# Mutational analysis of a minibinder against a Veillonellaceae phosphoesterase

The target was a phosphoesterase from a Veillonellaceae bacterium.

Target sequence: MKIGVISDTHGNMTAIKKAAEAAGAVDLWLHCGDYSWDSDYLKRLTGVQVIAAKGNCDGGAPTKLDEFLNLEGLSIWLTHGHRYHVNQGLAELRFWARQYEAAIVVFGHTHIPELIKDAESLLFNPGSASLPSNNQKPTFGIITIDGDNISACQIELL

Starting binder sequence: MSFDLENLIKISEVVKEAEEAAKAYEKVLKNPGDKEAYREYRAAQRKFLQHLNDLDESSQEFIFKNFKKLFRRLLNAHKEYLDLYDQ

Computed backbone of the complex, before any changes:
């Protein structure tokens, strides 16, 4: 199963289109929020289901703060991360990931790509497709699930 | 799993702080919109998480395995908070 992961698109339709083209065929898109509404464009563009979390800028969106998925027998927690104060470090996110027993935590908000193995969880931030932090390039992510094997990477948008 | 006395004291203190964080979170739920109650919870949570993360991995695993009811209490409060304020 190949999963596209995008976050913090902030209404940048060109960045979303570049990410969709670079990803190629995927089975599912995850959008970590800011803006949740950008998932509608991504779905129309690709014809692929998009599951989106509510970001700190998404106050009126119908999306949830936390999405709990089971994909190929793996527990996945999708969240924007702002409610867990991820700009101040990952201590809260790691604590709740353990309580939720998540195999993968997909988050955003920091605009910084991250890939961290923590205990039994993979913590994955695709970075921002629109507004990268600290002179980094805009990015999105790919997660591949093949049985018990999980791989994930961030891809720069050029 | 064998712990020395200093580690057992630290483990006991972290468990007590988790209990204090759970009580503080439940107070937030009983007092909707009380920003001081929320700030008190945040302070208790920060203290708990700081000291938890200062422990080695085996001490952390011991806490989570042996105090499951306490962490279920915290998780239930957290889920209820999100249900109230996720709009």
């Amino acid at each position: 199963m190949k999963i596209g992961v995008i976050s913090d698109t902030h209404g940048n339709m060109t960045a979303i289109k570049k990410a969709a083209e670079a990803a190629g065929a995927v089975d599912l898109w995850l959008h970590c929020g800011d803006y949740s509404w950008d998932s509608d464009y991504l779905k129309r563009l690709t014809g692929v289901q998009v599951i989106a979390a509510k970001g700190n800028c998404d106050g009126g969106a119908p999306t949830k703060l936390d999405e709990f998925l089971n994909l190929e027998g793996l527990s996945i927690w999708l969240t924007h991360g702002h409610r867990y104060h991820v700009n101040q470090g990952l201590a809260e996110l790691r604590f709740w990931a353990r309580q939720y027993e998540a195999a993968i935590v997909v988050f955003g908000h920091t605009h910084i790509p991250e890939l961290i193995k923590d205990a039994e969880s993979l913590l994955f931030n695709p970075g921002s497709a629109s507004l990268p932090s600290n002179n980094q390039k805009p990015t999105f992510g790919i997660i591949t699930i093949d049985g018990d094997n999980i791989s994930a990477c961030q891809i720069e948008l050029l | 799993m064998s712990f020395d006395l200093e580690n057992l004291i630290k483990i006991s203190e972290v468990v007590k702080e988790a209990e204090e964080a759970a009580k503080a979170y439940e107070k937030v739920l009983k007092n909707p919109g009380d920003k001081e109650a929320y700030r008190e919870y945040r302070a208790a949570q920060r203290k708990f998480l700081q000291h938890l993360n200062d422990l080695d991995e085996s001490s952390q695993e011991f806490i989570f395995k042996n105090f499951k009811k306490l962490f279920r209490r915290l998780l239930n409060a957290h889920k209820e908070y999100l249900d109230l304020y996720d709009q």

All structures and binding outcomes were computed, and none was checked by experiment.

Mutant 1. Arg42Glu/Gln45Met had a higher estimated affinity than the starting binder. In binder helix 2, Arg42 had hydrogen-bonded to target His85 and formed a salt bridge with target Glu92, whereas Glu42 only grazed His85 in this model. Gln45 had rested against Glu92, while Met45 lay against target Phe95 and Trp96. A flexible, nonpolar side chain suits these rings and may have outweighed the lost salt bridge, although neither mutation was tested alone. Binder Tyr38 also gained a hydrogen bond to target Arg83. This mutant became the parent sequence.

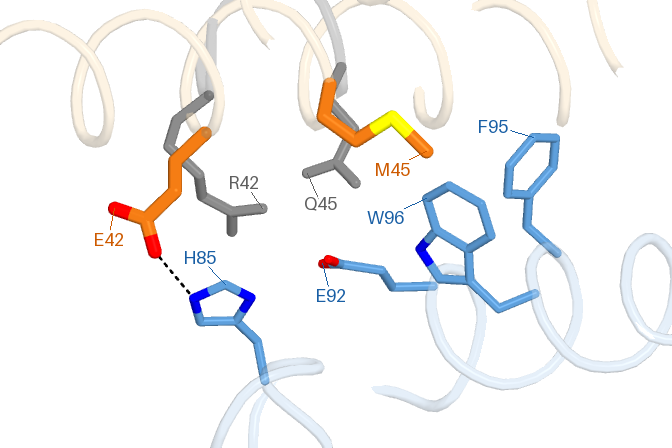
Arg42Glu/Gln45Met near target His85, Glu92, Phe95 and Trp96, with old side chains in gray, new ones in orange and target residues in blue. The close-ups each come from a single predicted structure, whose polar contacts are dashed; a bond that most other predictions lack is treated as absent in the text.

Mutant 2. Predicted binding deteriorated after Lys79Trp/Asp86Val, both in helix 4. Trp79 kept the lysine's contact with target Tyr100 and added target Phe68. Val86 touched target Leu65 and Arg83 and removed a like-charge pairing with target Asp66, but it lacked the hydrogen bonds from Asp86 to the backbone of Leu65 and Asp66. Polar anchoring to this loop may have mattered more than added nonpolar contact. The parent sequence was kept.

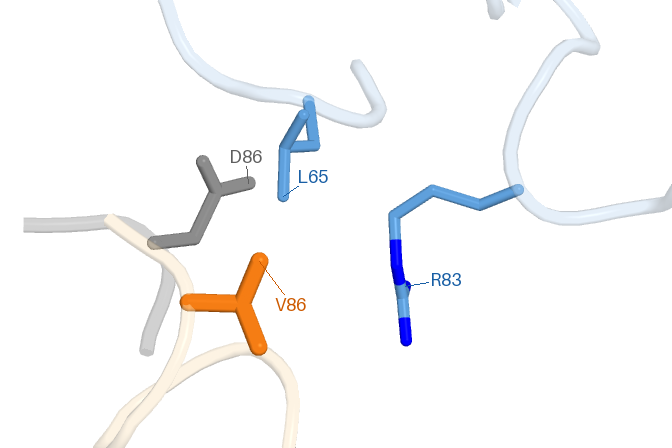
Asp86Val near target Leu65 and Arg83, with the old binder laid onto the new pose.

Mutant 3. In the model, Ala37Leu/Tyr41Phe left the binder far worse at binding, and no reliable complex emerged. In helix 2 of the parent sequence, Ala37 had no stable target contact and Tyr41 only brushed target Trp96. Such marginal contacts did not explain the loss, and the pair was discarded.

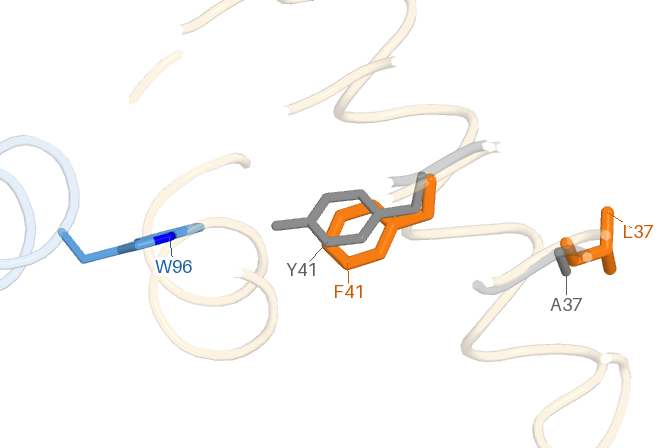
Ala37Leu/Tyr41Phe and target Trp96, with the mutant laid onto the earlier design's pose.

Mutant 4. For Tyr81Phe, predicted affinity was higher than for the parent sequence. This helix 4 position lay against target Arg83 with either ring, so the hydroxyl was dispensable for that contact. Elsewhere, binder Tyr38 gained packing against Arg83, and binder Leu82 and Tyr85 against target Leu65. Removing the hydroxyl may have let the binder settle more closely onto these loops. The mutation was carried forward.

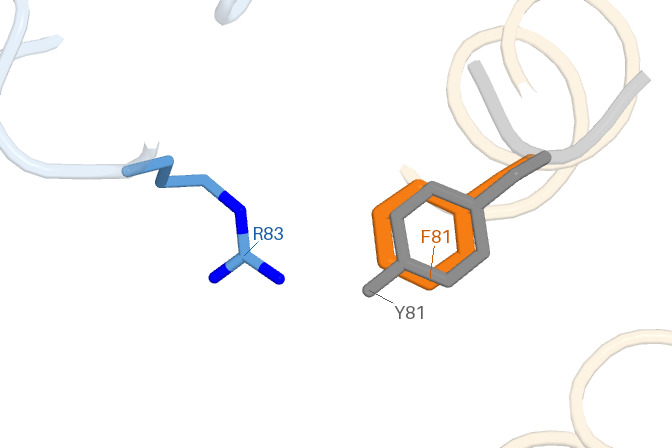
Tyr81Phe beside target Arg83.

Mutant 5. Between Lys47Glu/Leu74Ile and the parent sequence, the parent was predicted to be much the better binder and was retained. Position 47 in helix 2 had no stable target contact with either residue. In helix 4, Leu74 had touched both target Phe95 and Trp96, but Ile74 reached only Trp96. Binder Leu52 and Asn53 gained contacts with target Phe95 and Ala91, respectively. Meanwhile, binder Tyr38 lost its packing on target Arg83, and binder Glu42 lost the hydrogen bond to target His85 that it made in the current parent. The binder appeared to have shifted on the site.

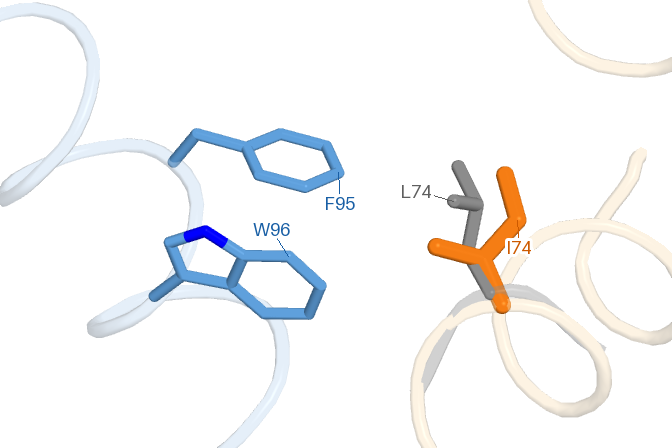
Leu74Ile beside target Phe95 and Trp96.

Mutant 6. The affinity of Ala21Val/Ser59Ala was estimated to be close to that of the parent sequence. Neither position, in helices 1 and 3 respectively, engaged the target before or after mutation, consistent with the neutral result. Binder Met45 picked up a contact with target Glu92 without evident benefit, and the pair was not adopted.

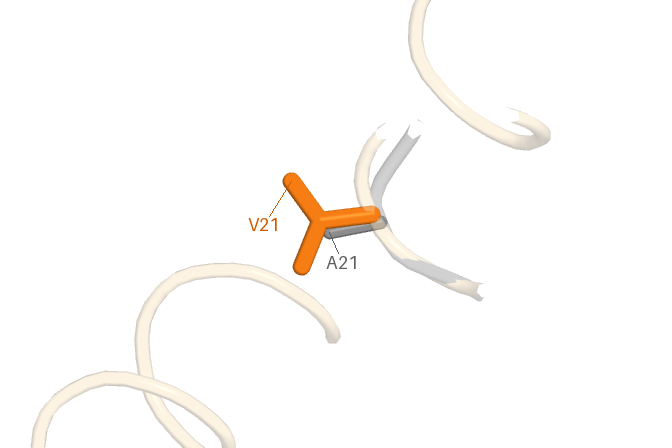
Ala21Val, with no target residue close enough to be drawn.

Mutant 7. Modelled binding deteriorated sharply after Glu42Thr/Glu61Asp, and the binder could not be placed with confidence. Glu42 had hydrogen-bonded to target His85, and Glu61 in helix 3 had formed a salt bridge with target Arg98. Both replacements were shorter. Aspartate preserved the charge, so lost reach was a plausible cause, as was the weaker helix preference of both new residues. The parent sequence stood.

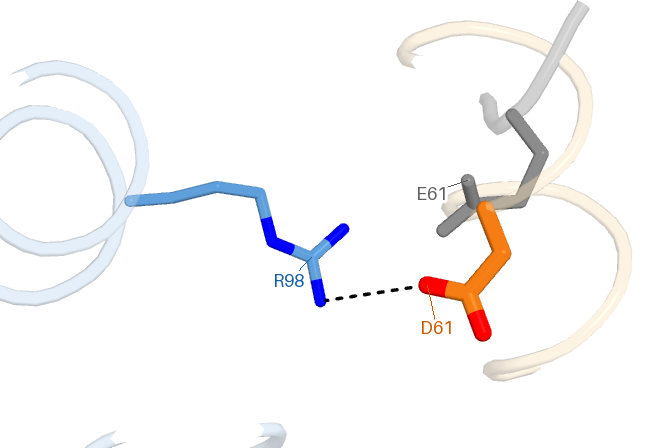
Glu61Asp near target Arg98.

Mutant 8. Phe64Glu/Leu82Arg appeared in the model to make the binder much worse at binding and was rejected. Phe64 in helix 3 had packed against target Phe95 and Arg98, whereas Glu64 made only glancing contact with Arg98 and Gln99. Arg82 in helix 4 kept the leucine's contacts with target Asp66 and Phe68 and hydrogen-bonded to Tyr100, but lost Leu65. The salt bridge from binder Glu61 and the packing of binder Tyr38 and Phe81 on target Arg83 also disappeared. Charged groups seemed poor substitutes for nonpolar packing, even with opposite charges nearby.

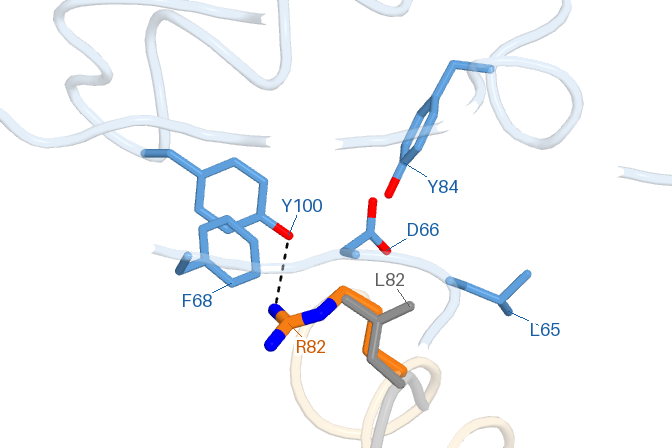
Leu82Arg among target Leu65, Asp66, Phe68, Tyr84 and Tyr100.

Mutant 9. For Leu49Arg/Glu61Trp, predicted affinity was far lower, with no dependable binding arrangement. Leu49 in helix 2 had lain against target Glu92 and Phe95. Arginine might have paired with Glu92, but it also brought a charge to the aromatic patch, while Trp61 could not form the salt bridge to target Arg98. Either change could have been responsible, and neither was kept.

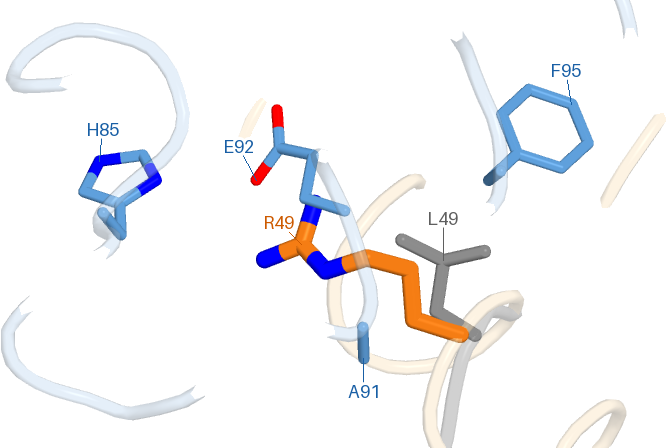
Leu49Arg near target His85, Ala91, Glu92 and Phe95, with the mutant laid onto the earlier design's pose.

Mutant 10. Of Met1Phe and the parent sequence, neither was predicted to be the better binder. This residue, in the binder's N-terminal loop, made no lasting target contact in either form, so the ring apparently had nothing to engage. Met1 was retained.

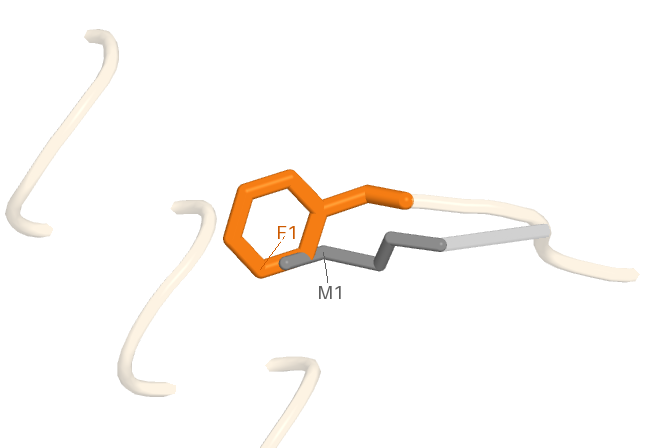
Met1Phe, with no target residue within drawing range.

Mutant 11. The affinity of Leu49Phe/Phe71Leu was estimated to be far below that of the parent sequence. Phe49 kept the contacts with target Glu92 and Phe95 and added Trp96, while Leu71 in helix 4 kept target Phe95 and added Gln99. Despite these and other gains, binder Tyr38 lost its hold on target Arg83, and binder Glu42 its hydrogen bond to target His85. Redistributing bulk around Phe95 may have displaced helix 2, suggesting that shape mattered as well as hydrophobicity. The pair was dropped.

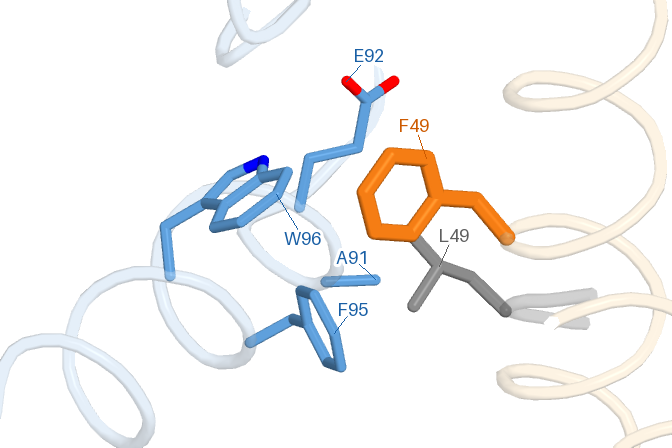
Leu49Phe near target Ala91, Glu92, Phe95 and Trp96.

Mutant 12. Computed binding deteriorated greatly after Phe64Trp/Leu82His. Trp64 still touched target Phe95 and Arg98 and extended to Gln99. His82 kept target Leu65, reached Arg83 and hydrogen-bonded to Asp66, but gave up Phe68. Binder Tyr85 gained contact with Arg83 as binder Tyr38 lost it. As in mutant 8, a new hydrogen bond at position 82 came with less complete coverage of Leu65 and Phe68, although both mutants also altered position 64. The parent sequence was unchanged.

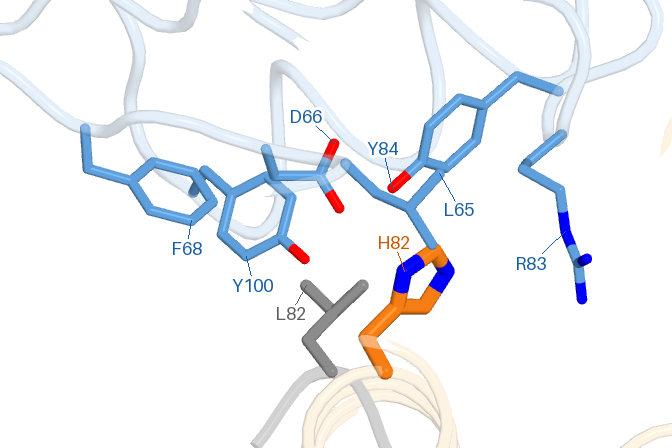
Leu82His among target Leu65, Asp66, Phe68, Arg83, Tyr84 and Tyr100.

Mutant 13. In the model, Leu74Ile alone left the binder far worse at binding, so it was sufficient to account for mutant 5. Ile74 again kept target Trp96 and lost Phe95. The hydrogen bonds from binder Tyr38 and Glu42 to target Arg83 and His85 vanished, and a new salt bridge from binder Asp86 to Arg83 did not compensate. Isoleucine matches leucine in size but branches nearer the backbone, which probably kept it from spanning both rings. Leu74 was retained.

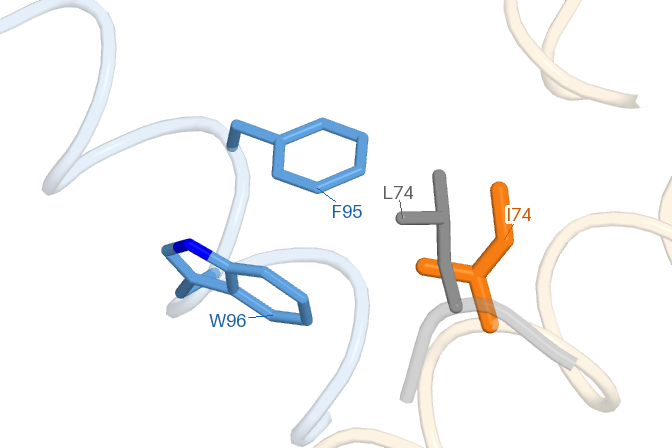
The single mutation Leu74Ile beside target Phe95 and Trp96.

Mutant 14. For Phe71Arg/Leu74Val, predicted affinity was far lower, and no trustworthy complex was obtained. Both original helix 4 residues had packed against target Phe95, and Leu74 against Trp96 as well. Arginine put a charge in place of a nonpolar ring, while valine branches like isoleucine and is shorter still. Together they probably undermined the hydrophobic centre of the interface, and they were discarded.

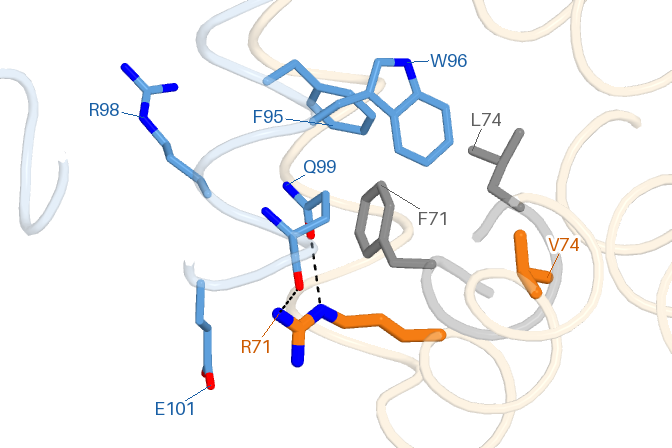
Phe71Arg/Leu74Val near target Phe95, Trp96, Arg98, Gln99 and Glu101.

Mutant 15. Between Glu13Arg/Tyr25Leu and the parent sequence, the mutant was the better predicted binder. Both positions lay in helix 1. Residue 13 had no stable target contact in either form, and Leu25 gave up the contact that Tyr25 had made with target Trp96. Binder Phe71 gained target Gln99, while binder Leu75 lost Trp96. These contacts did not explain the improvement, which could not be assigned to either mutation. The mutant became the parent sequence.

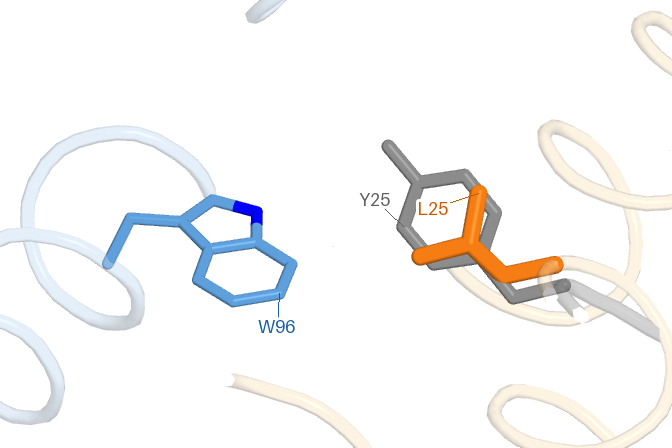
Tyr25Leu and target Trp96.

Mutant 16. The affinity of Ala37Arg/Ser59Ala was estimated to be similar to that of the parent sequence, which was kept. Neither position held a target contact before or after. Tolerance of a large residue at position 37 hinted that Tyr41Phe had caused the loss in mutant 3, although an effect specific to leucine was not excluded.

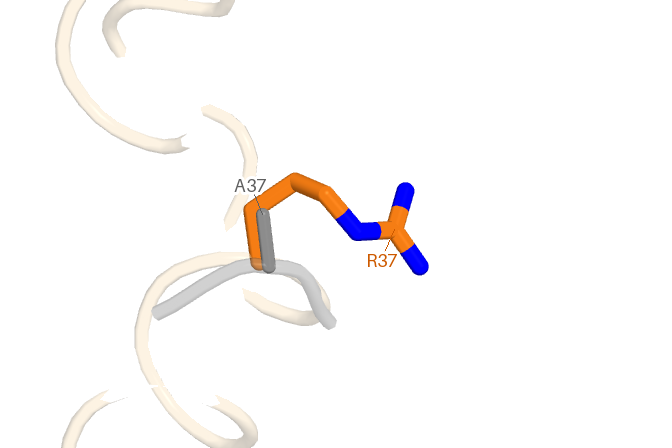
Ala37Arg, with no target residue near enough to be shown.

Mutant 17. Predicted binding remained comparable after Glu19Arg/Lys27Glu. These opposite charge reversals in helix 1 preserved the net charge and involved no persistent target contact, which probably explained their lack of effect. They were not carried forward.

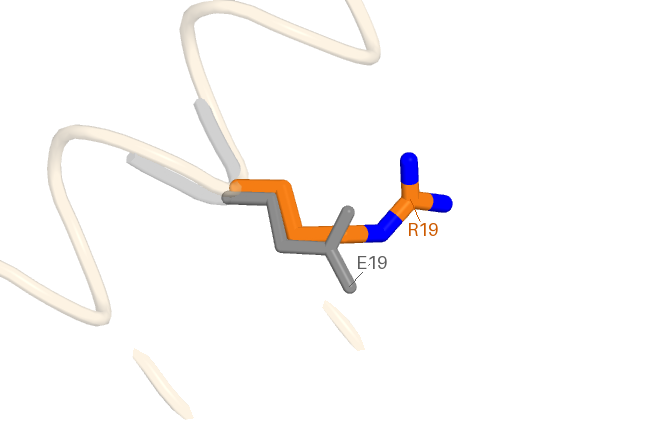
Glu19Arg, with no target residue close enough to appear.

The best design was mutant 15, which carried Glu13Arg/Tyr25Leu/Arg42Glu/Gln45Met/Tyr81Phe relative to the start. It was predicted to bind far better than the starting binder, with a confidently modelled interface.

Final binder sequence: MSFDLENLIKISRVVKEAEEAAKALEKVLKNPGDKEAYREYEAAMRKFLQHLNDLDESSQEFIFKNFKKLFRRLLNAHKEFLDLYDQ

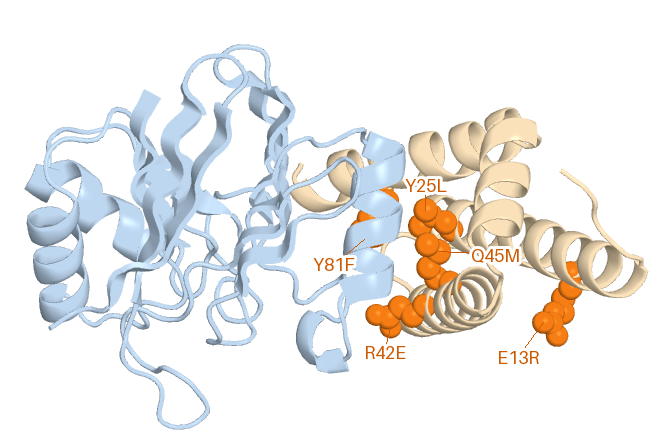
The final complex, with the target in pale blue, the binder in pale orange and side chains that differ from the start as orange spheres.

Overall, the predictions favored close nonpolar packing around target Phe95 and Trp96, supplied by binder Met45, Phe48, Leu49, Phe64, Phe71 and Leu74. The clearest requirement was leucine rather than isoleucine at position 74. Further along helix 4, binder Leu75 and Lys79 lay against target Tyr100, and binder His78 packed against target Trp96 and hydrogen-bonded to Tyr84 and Tyr100. Nonpolar Leu82 covered target Leu65 and Phe68, with binder Tyr85 also on Leu65. Phenylalanine was preferred to tyrosine at position 81.

Around this centre, the predictions favored polar groups with enough reach: binder Tyr38 to target Arg83, Glu42 to His85, Glu61 to Arg98, and Asp86 to the backbone of Leu65. They disfavored charges or altered shapes in the nonpolar patch, polar replacements for Leu82, and shortening or removal of the anchoring acids, although this evidence came mostly from paired mutations. Extra contacts were not worth pursuing when they came at the cost of the binder's hold on target Arg83 and His85.